Interface changes in an antibody Fv designed against Immunity protein 50

The target is Immunity protein 50 from Flavobacteriales, possibly one domain of it: MKMNLSELILERKISDIKIGDNLNHNIEIIKEEEGDIPCIAGFYIRDYFFEIIVAKGIVVGIQFDFQYETRELSFLKFGDVEIVLSENTSLKNFKNFLDKVDIEFETVESKLESTKVILKKSNSSFYFDDENFKLFKLRVF

Starting Fv, numbered sequentially along each chain: VH: QVQLKESGPGILQPSQTLSLTCSFSGFSLSFKLFAASWIRQPSGKGLEWLAHIYSDDSAYYNPSLKSRLKISKDTSNNQVFLKITSVDTADTATYYCVQQPGVYWGQGTSVTVSS VL: DIVLTQSPGSLAVSLGQRATISCRASESYSDNKKMAIHWYQQKPGQPPKLLIYRNSNRVSGIPDRFSGSGSRTDFTLTINPVEADDVATYYCQQNKDGQMTFGAGTKLEIK

Predicted structure:
Amino acid sequence: MKMNLSELILERKISDIKIGDNLNHNIEIIKEEEGDIPCIAGFYIRDYFFEIIVAKGIVVGIQFDFQYETRELSFLKFGDVEIVLSENTSLKNFKNFLDKVDIEFETVESKLESTKVILKKSNSSFYFDDENFKLFKLRVF
Amino acid sequence: QVQLKESGPGILQPSQTLSLTCSFSGFSLSFKLFAASWIRQPSGKGLEWLAHIYSDDSAYYNPSLKSRLKISKDTSNNQVFLKITSVDTADTATYYCVQQPGVYWGQGTSVTVSS
Amino acid sequence: DIVLTQSPGSLAVSLGQRATISCRASESYSDNKKMAIHWYQQKPGQPPKLLIYRNSNRVSGIPDRFSGSGSRTDFTLTINPVEADDVATYYCQQNKDGQMTFGAGTKLEIK
Repeated sequence: MKMNLSELILERKISDIKIGDNLNHNIEIIKEEEGDIPCIAGFYIRDYFFEIIVAKGIVVGIQFDFQYETRELSFLKFGDVEIVLSENTSLKNFKNFLDKVDIEFETVESKLESTKVILKKSNSSFYFDDENFKLFKLRVF
Repeated sequence: QVQLKESGPGILQPSQTLSLTCSFSGFSLSFKLFAASWIRQPSGKGLEWLAHIYSDDSAYYNPSLKSRLKISKDTSNNQVFLKITSVDTADTATYYCVQQPGVYWGQGTSVTVSS
Repeated sequence: DIVLTQSPGSLAVSLGQRATISCRASESYSDNKKMAIHWYQQKPGQPPKLLIYRNSNRVSGIPDRFSGSGSRTDFTLTINPVEADDVATYYCQQNKDGQMTFGAGTKLEIK
């Protein structure tokens, strides 16, 4: 069963968790804050695992790693246009989708690390491997 | 502050149904991002996963035991349940409930199936 | 189903030395996929305690002498230096499609 990620991208929230809000749920803390590295909490929506980035009790990000997902894949849908998001989604096809749905983005390249496509309105970053140009991570701040 | 506590019958006879309860405190099962598991461990042996339940009542089971397992929850009472039908001595173990992704474990409840 | 094979079944290590525990998965994923291995410590009479999630990420409060590494089918938990408090059984664990499996465990003792 596919997961729709449009709400996360468009509204910077998933289920009852919204970026900018206080984390007022007893969510399992996996990694405590260390210096400038924020706290990581983990949770499931059905059997999809998400990480919540928490700083000083505030939700500052939500992230998802496509390379650990082995089931039916996530998707984005805007109006009648959709794209399947998976570890096989290419940078080129993703950018073509964004153009088709008229979503503004910028591309940031880091040598020998990743190419990041940023949806600036929602501060969503999609990370693509710099060798095979396939999607591996979504991070919403 | 999240605490899990298992309870069960302690001892039962073969062919009976094992009923286990996991009670949560410091956490509400009405939270829509909830996942809980049952895992067992026979004395001196390894860990065996039994089942998961999610907030929408989706359930996943160990395939080798699936026909005998039922996981459920009571959101208003903050409890998760496991039933194992037709028990035998191989079901003798300590039973743990765990809030996924696995930082919060109960202390376990010992179950002995004796003839 | 993925079978996780741990080795050795037990080991004895002197205080201050390195302990290395192996976990091998029966299958590998495609090149674009990662297997997530989680590591637990279980001391006698206690429930398991999560040490490492997703191969190499140390859980809060876990000393940096515990580290995880590996990829594809071969994963390793390293304890360096070994301290007396590390006497325990260690388990690797994975999830695939919501189905969880554990390795058989490795007992660590101090010599």

All structures and changes in binding described here are computed predictions, not measurements.

Step 1. Heavy-chain Y54R is combined with light-chain Y29L and S60D. In the starting design, Y54 lies against target Y44, R46 and D47, and Y29 against target T70. S60 shares a backbone hydrogen bond with target I30 and touches target K31 and E32. The variant scores far below the start, which remains the working design. No reliable pose emerges, so any explanation is tentative, but two changes risk like-charge repulsion: arginine beside target R46 and aspartate beside target E32.

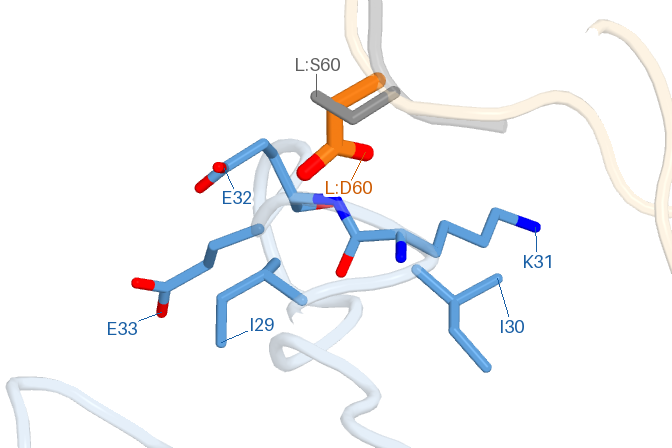
Light-chain S60D, overlaid on the earlier pose near target I30, K31 and E32, with the old side chain gray, the new one orange and target residues blue. These views use one predicted model apiece and draw its polar contacts as dashes; the discussion ignores those that don't recur across predictions.

Step 2. The single change is light-chain N32H. The asparagine rests on target E87 and hydrogen-bonds to target N88 and N132. Histidine is predicted to be damaging and is not kept. It preserves the E87 and N132 contacts but loses the bond to N88, and some heavy-chain packing on target Y44 and D47 also disappears. Although light-chain Y29 and K33 gain contacts, the small amide probably fits this polar site better than a ring.

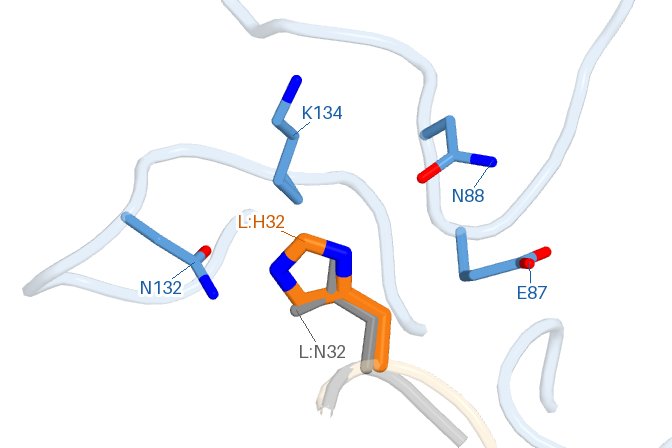
Light-chain N32H beside target E87, N88 and N132.

Step 3. Heavy-chain Y54S and Y60S accompany light-chain R54Y and G98S. Heavy-chain Y54 covers target Y44, R46 and D47, and heavy-chain Y60 hydrogen-bonds to that aspartate. Light-chain R54 lies against target F49 and Y68, while G98 grazes target D47 and R71. The set scores far below the working design and cannot be placed with confidence. Shrinking two tyrosines to serine plausibly removes much of the CDR-H2 contact surface, though no change is isolated.

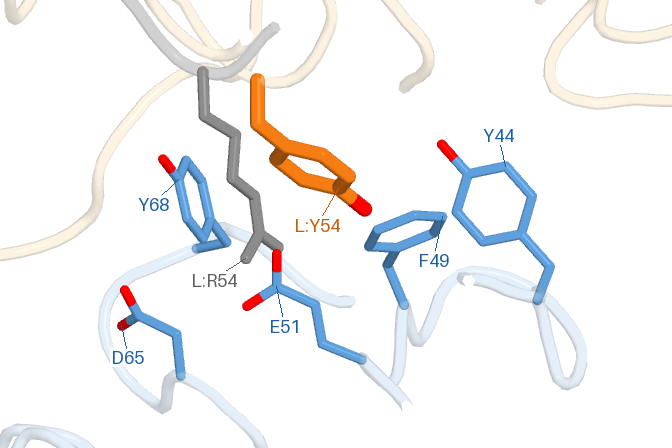
Light-chain R54Y among target Y44, F49, E51, D65 and Y68.

Step 4. The light chain receives Y29R, K34H and G98P. Y29 contacts target T70, K34 hydrogen-bonds to target Q67 and lies along target Y68, and G98 sits near target D47 and R71. Together the changes are predicted to be strongly damaging, leaving the binding mode uncertain. Histidine may fail to reproduce the reach of lysine, and proline may restrict a CDR-L3 backbone that glycine leaves flexible.

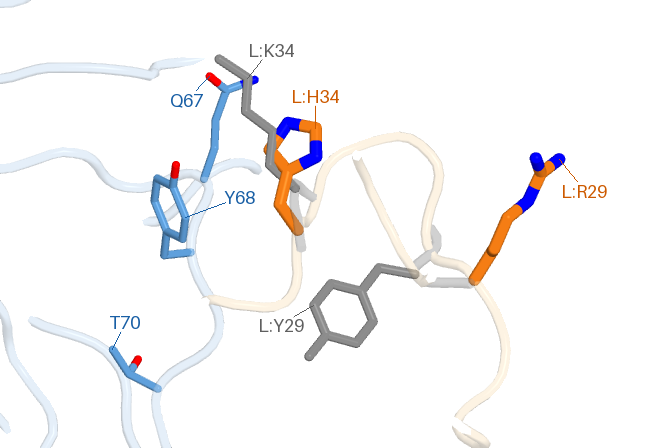
Light-chain K34H and Y29R with target Q67, Y68 and T70.

Step 5. Heavy-chain A35E and Q99L are tried with light-chain K33R. A35 touches target Y44, and Q99 only brushes target N26 and E28. K33 forms a salt bridge with target E87 and a hydrogen bond to the backbone of target E69. The result scores far below the working design, without a dependable pose. Arginine conserves the charge, so crowding a glutamate against target Y44 is perhaps the likelier cause.

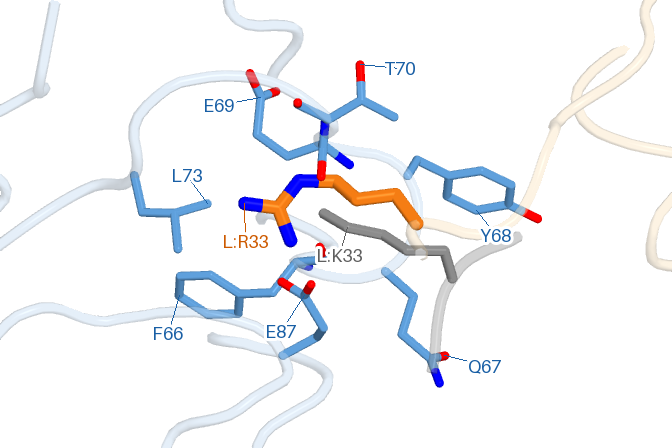
Light-chain K33R, overlaid on the earlier pose near target Y68, E69 and E87.

Step 6. Heavy-chain S58R joins light-chain A36D, Y53N and S60G. S58 is at the edge of target R46, and A36 sits against target Y68. Y53 touches target I30 and hydrogen-bonds to target E51, while S60 pairs with the backbone of target I30. This combination is predicted to be severely damaging, and its contacts cannot be assigned. Burying an aspartate against the ring of target Y68 could be costly, as could losing the aromatic cover over target I30.

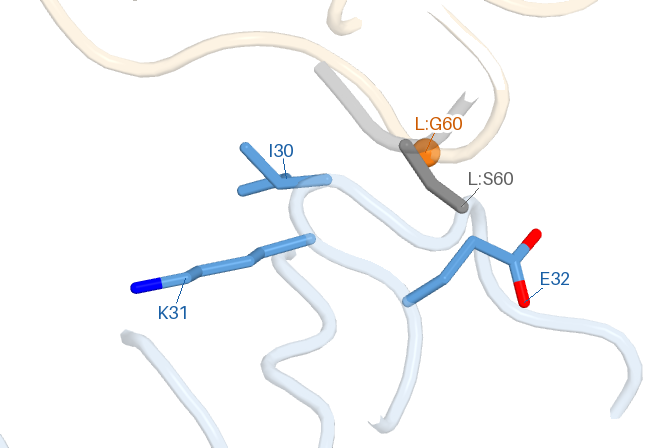
Light-chain S60G next to target I30, K31 and E32.

Step 7. The changes are heavy-chain Y54R and P101H with light-chain V59W and D97R. Y54 contacts target Y44, R46 and D47, and P101 nestles among target E28, I30 and F49. V59 also touches target I30, while D97 hydrogen-bonds to target T70 and leans on target R71. The variant scores far below the working design and has no trustworthy pose. Each new arginine would face a target arginine, and the two new rings may crowd target I30.

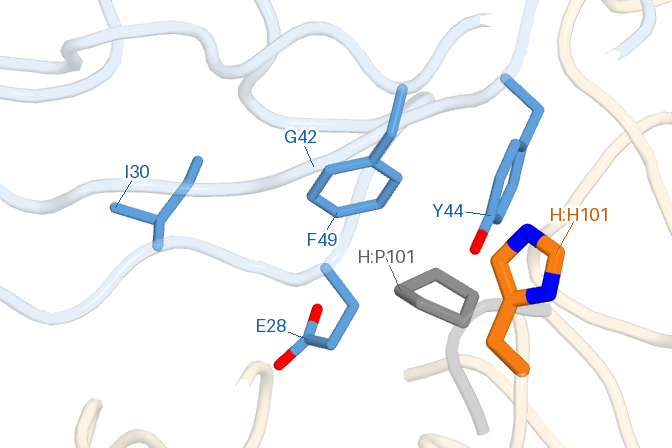
Heavy-chain P101H with target E28, I30, Y44 and F49.

Step 8. The heavy chain takes K32R, D56G, Q99Y and V103F. The first three positions make marginal contact, respectively with target S15 and D16, target R46, and target N26 and E28. V103 touches target E28 and bonds to it through the backbone. The set is predicted to be highly damaging, and no convincing complex is obtained. Two added aromatic rings might distort CDR-H3 where its backbone holds target E28.

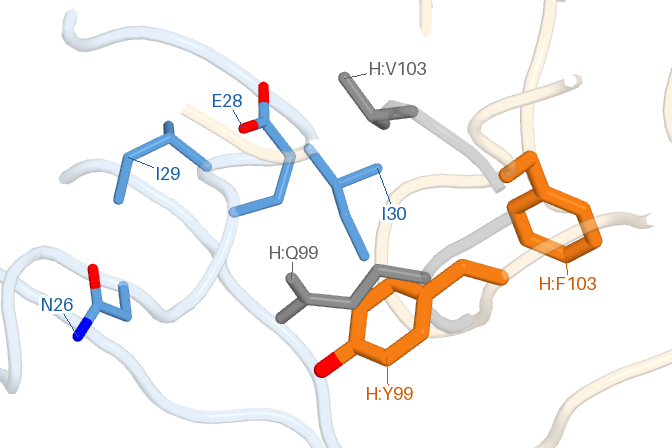
Heavy-chain V103F and Q99Y near target N26, E28, I29 and I30.

Step 9. Heavy-chain Q100R is paired with light-chain M35I and D97N. Q100 lies against target Y44, M35 grazes target Y68, and D97 engages target T70 and R71. The variant scores above the working design and replaces it. R100 adds a hydrogen bond to target Y44, I35 stays peripheral, and N97 retains only glancing contacts. Elsewhere, heavy-chain D56 gains a salt bridge with target R46 and light-chain N32 bonds to the backbone of target E87, while some packing on target Y44, D47 and T70 is lost. The new polar contacts may explain the gain, as may a more positive binder facing an acidic surface, but credit cannot be divided among the changes.

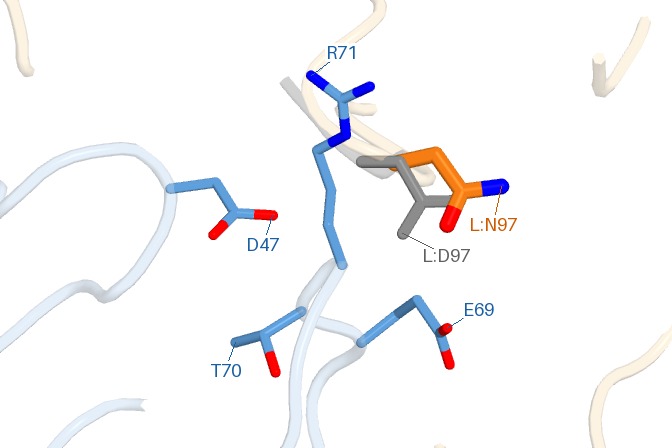
Light-chain D97N beside target D47, E69, T70 and R71.

Step 10. Heavy-chain K32L and S58E come with light-chain S30K and G98H. K32 now forms a salt bridge with target D16. The others are peripheral: S58 near target R46, S30 near target E87, and G98 near target D47 and R71. The combination scores far below the new working design and is dropped. Its pose is unresolved, but leucine cannot supply the salt bridge, which may account for part of the loss.

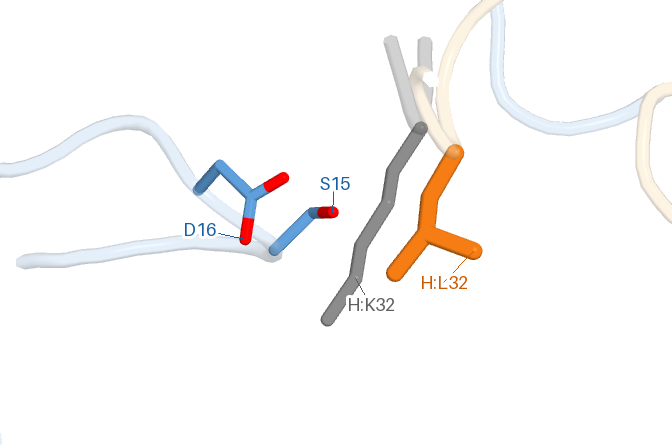
Heavy-chain K32L with target S15 and D16.

Step 11. Heavy-chain P101I is made alone, at a proline that touches target E28, I30 and F49. The change is predicted to be advantageous and is carried forward. Isoleucine keeps those contacts, extends to target G42 and Y44, and makes a backbone hydrogen bond to target E28. Heavy-chain R100 also gains a backbone bond to that glutamate, while losing its bond to target Y44. The likely benefit is twofold: the branched side chain fills more of a hydrophobic patch, and the backbone acquires the amide hydrogen that proline lacks.

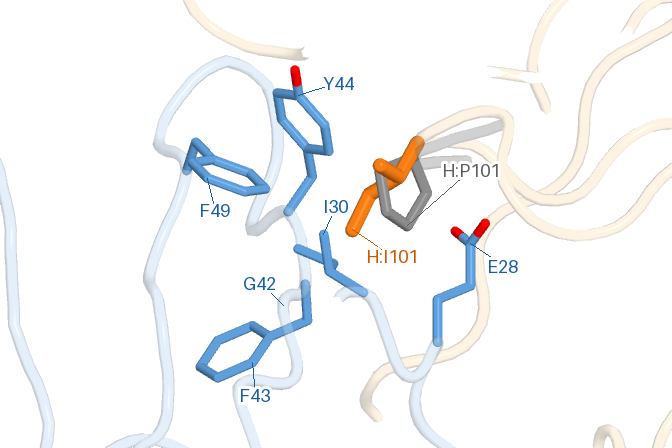
Heavy-chain P101I among target E28, I30, G42, Y44 and F49.

Step 12. Heavy-chain G26D and S58E are combined with light-chain D31S and Y53H. G26 and S58 skim target H25 and R46, respectively, and D31 has no persistent contact. Y53 covers target I30 and F49 and hydrogen-bonds to target E51. This variant scores above the working design, and all four changes are kept. E58 now rests against target R46, H53 retains the packing without the E51 bond, D26 stays marginal, and S31 still lacks a steady partner. The salt bridge from heavy-chain K32 to target D16 also reappears. That bridge and the fuller contact with target R46 may contribute, although no single cause is established.

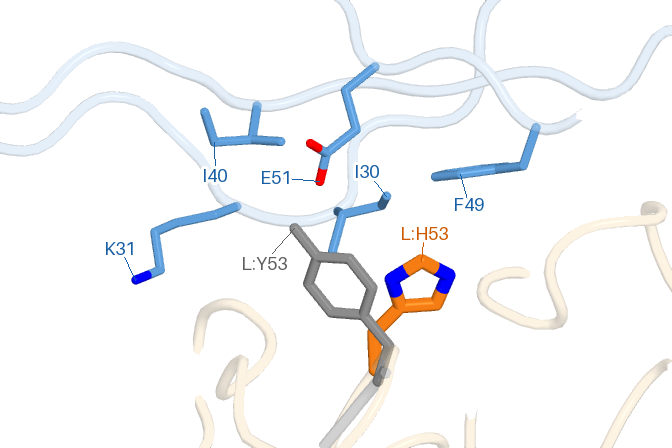
Light-chain Y53H near target I30, F49 and E51.

Step 13. Heavy-chain D26G, E58S and I101P restore starting residues, alongside heavy-chain Y54F. D26 brushes target H25 and N26, and I101 fills the patch beside target E28. E58 and Y54 both touch target R46, with Y54 also bonding to its backbone. The set is predicted to be damaging and is discarded. P101 loses the bond to target E28 and contact with target I30, G42 and Y44. F54 keeps its packing but no hydrogen bond, S58 scarcely reaches target R46, and light-chain S60 loses its bonds to the target backbone. Given step 11, the proline probably bears part of the cost.

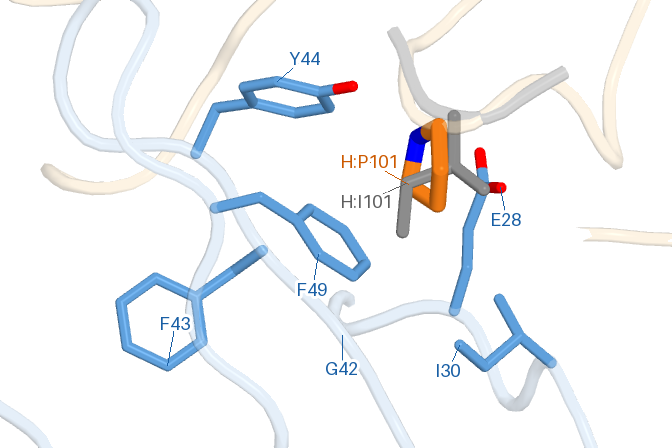
Heavy-chain I101P with target E28, I30, G42, Y44 and F49.

Step 14. Heavy-chain S28Y and E58K accompany light-chain V59A and S60L. The S28 backbone bonds to target N26, E58 touches target R46, V59 touches target I30, and S60 bonds to the backbones of target I30 and E32. The variant scores below the working design. Y28 loses the N26 bond, A59 hardly reaches I30, and L60 keeps the backbone pairing with I30 but loses the E32 bond, presumably for want of a hydroxyl. K58 still lies against target R46. Several small losses appear to accumulate.

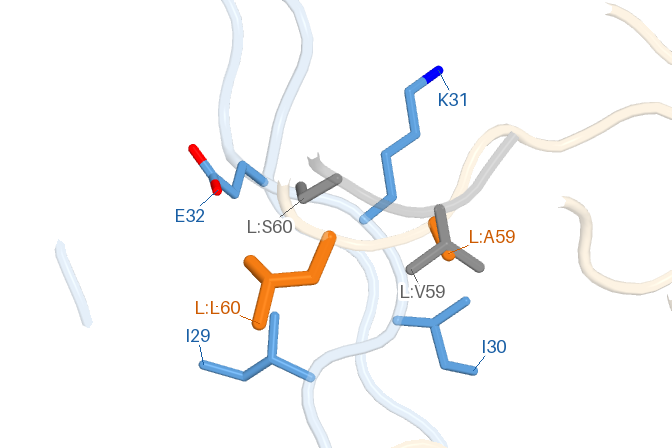
Light-chain S60L and V59A along target I29, I30, K31 and E32.

Step 15. Heavy-chain F31S and K32N are tried with light-chain Y29N and K34M. F31 covers target N24, N26 and I27, K32 pairs with target D16, and Y29 touches target E69. K34 forms a salt bridge with target D65 and contacts target Q67 and Y68. The changes are predicted to be damaging. S31 loses steady contact, N29 becomes marginal, and heavy-chain N32 offers target D16 a hydrogen bond in place of the salt bridge. M34 preserves the packing and backbone pairing but loses the polar side-chain contacts. Reduced aromatic surface and two missing charges probably outweigh a new salt bridge between heavy-chain E58 and target R46.

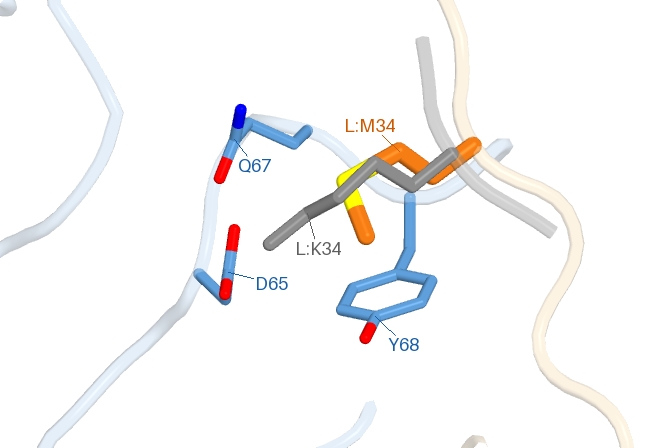
Light-chain K34M beside target D65, Q67 and Y68.

Step 16. Heavy-chain E58Y alone replaces the glutamate lying against target R46. It is predicted to be tolerated, scoring about level with the working design, which keeps E58. Tyrosine contacts the same arginine, suggesting that a negative charge is not essential here and that an aromatic face can serve as well.

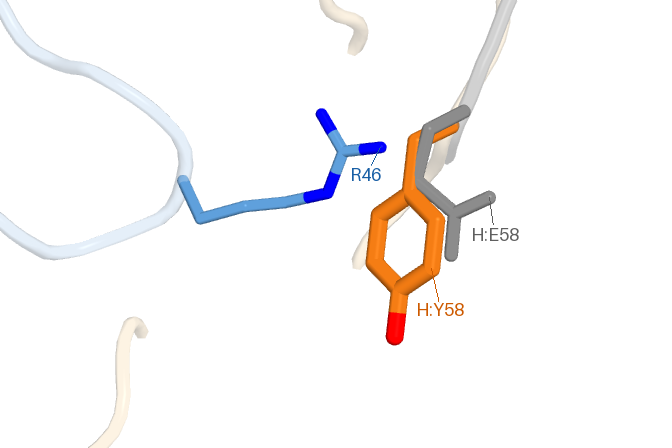
Heavy-chain E58Y next to target R46.

Step 17. The heavy chain receives D26G, K32L, Y54F and I101P. D26 lies near target H25 and N26, K32 pairs with target D16, Y54 bonds to the backbone of target R46, and I101 bonds to target E28 while filling the adjacent patch. The variant scores far below the working design. L32, F54 and P101 keep most of the packing, but the salt bridge and both hydrogen bonds are gone. Step 13 shares three of these changes and falls less, which suggests that K32L costs more than E58S.

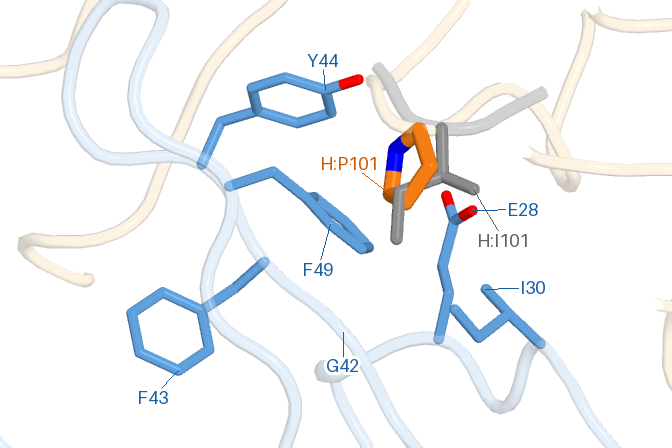
Heavy-chain I101P among target E28, I30, Y44 and F49.

The best design overall is that of step 12, which scores far above the start and has a confidently predicted interface. It carries heavy-chain G26D, S58E, Q100R and P101I, and light-chain D31S, M35I, Y53H and D97N.

Final sequence: VH: QVQLKESGPGILQPSQTLSLTCSFSDFSLSFKLFAASWIRQPSGKGLEWLAHIYSDDEAYYNPSLKSRLKISKDTSNNQVFLKITSVDTADTATYYCVQRIGVYWGQGTSVTVSS VL: DIVLTQSPGSLAVSLGQRATISCRASESYSSNKKIAIHWYQQKPGQPPKLLIHRNSNRVSGIPDRFSGSGSRTDFTLTINPVEADDVATYYCQQNKNGQMTFGAGTKLEIK

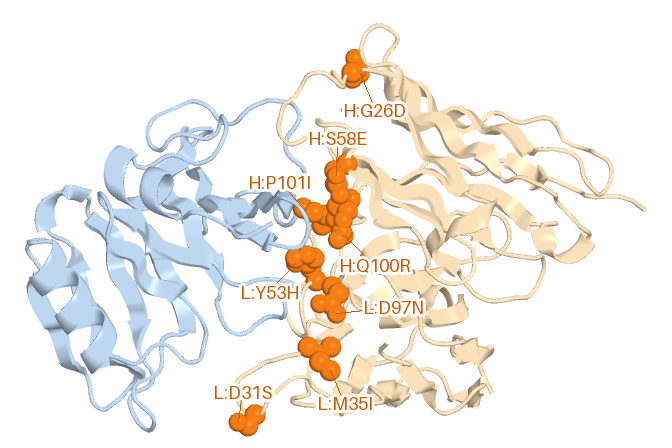
The final complex, with the target pale blue, the binder pale orange and side chains that differ from the start as orange spheres.

The predictions favor a CDR-H3 whose backbone hydrogen-bonds to target E28, with isoleucine at heavy-chain 101 filling the patch formed by target I30, G42, Y44 and F49. They also prefer asparagine to histidine at light-chain 32, beside target N88, and accept either glutamate or tyrosine at heavy-chain 58, against target R46. These three side-chain findings rest on single changes.

Less directly, the combined changes point to lysines facing target acids: heavy-chain K32 at D16, light-chain K33 at E87 and light-chain K34 at D65. The favored designs also keep an aromatic ring at heavy-chain 31, tyrosine at heavy-chain 54, arginine at heavy-chain 100 against target Y44, and serine at light-chain 60 along the target backbone. The predictions argue against proline at heavy-chain 101 and, more tentatively, against acids replacing the alanines beside target Y44 and Y68, arginines facing target R46 or R71, and extra aromatic bulk in CDR-H3.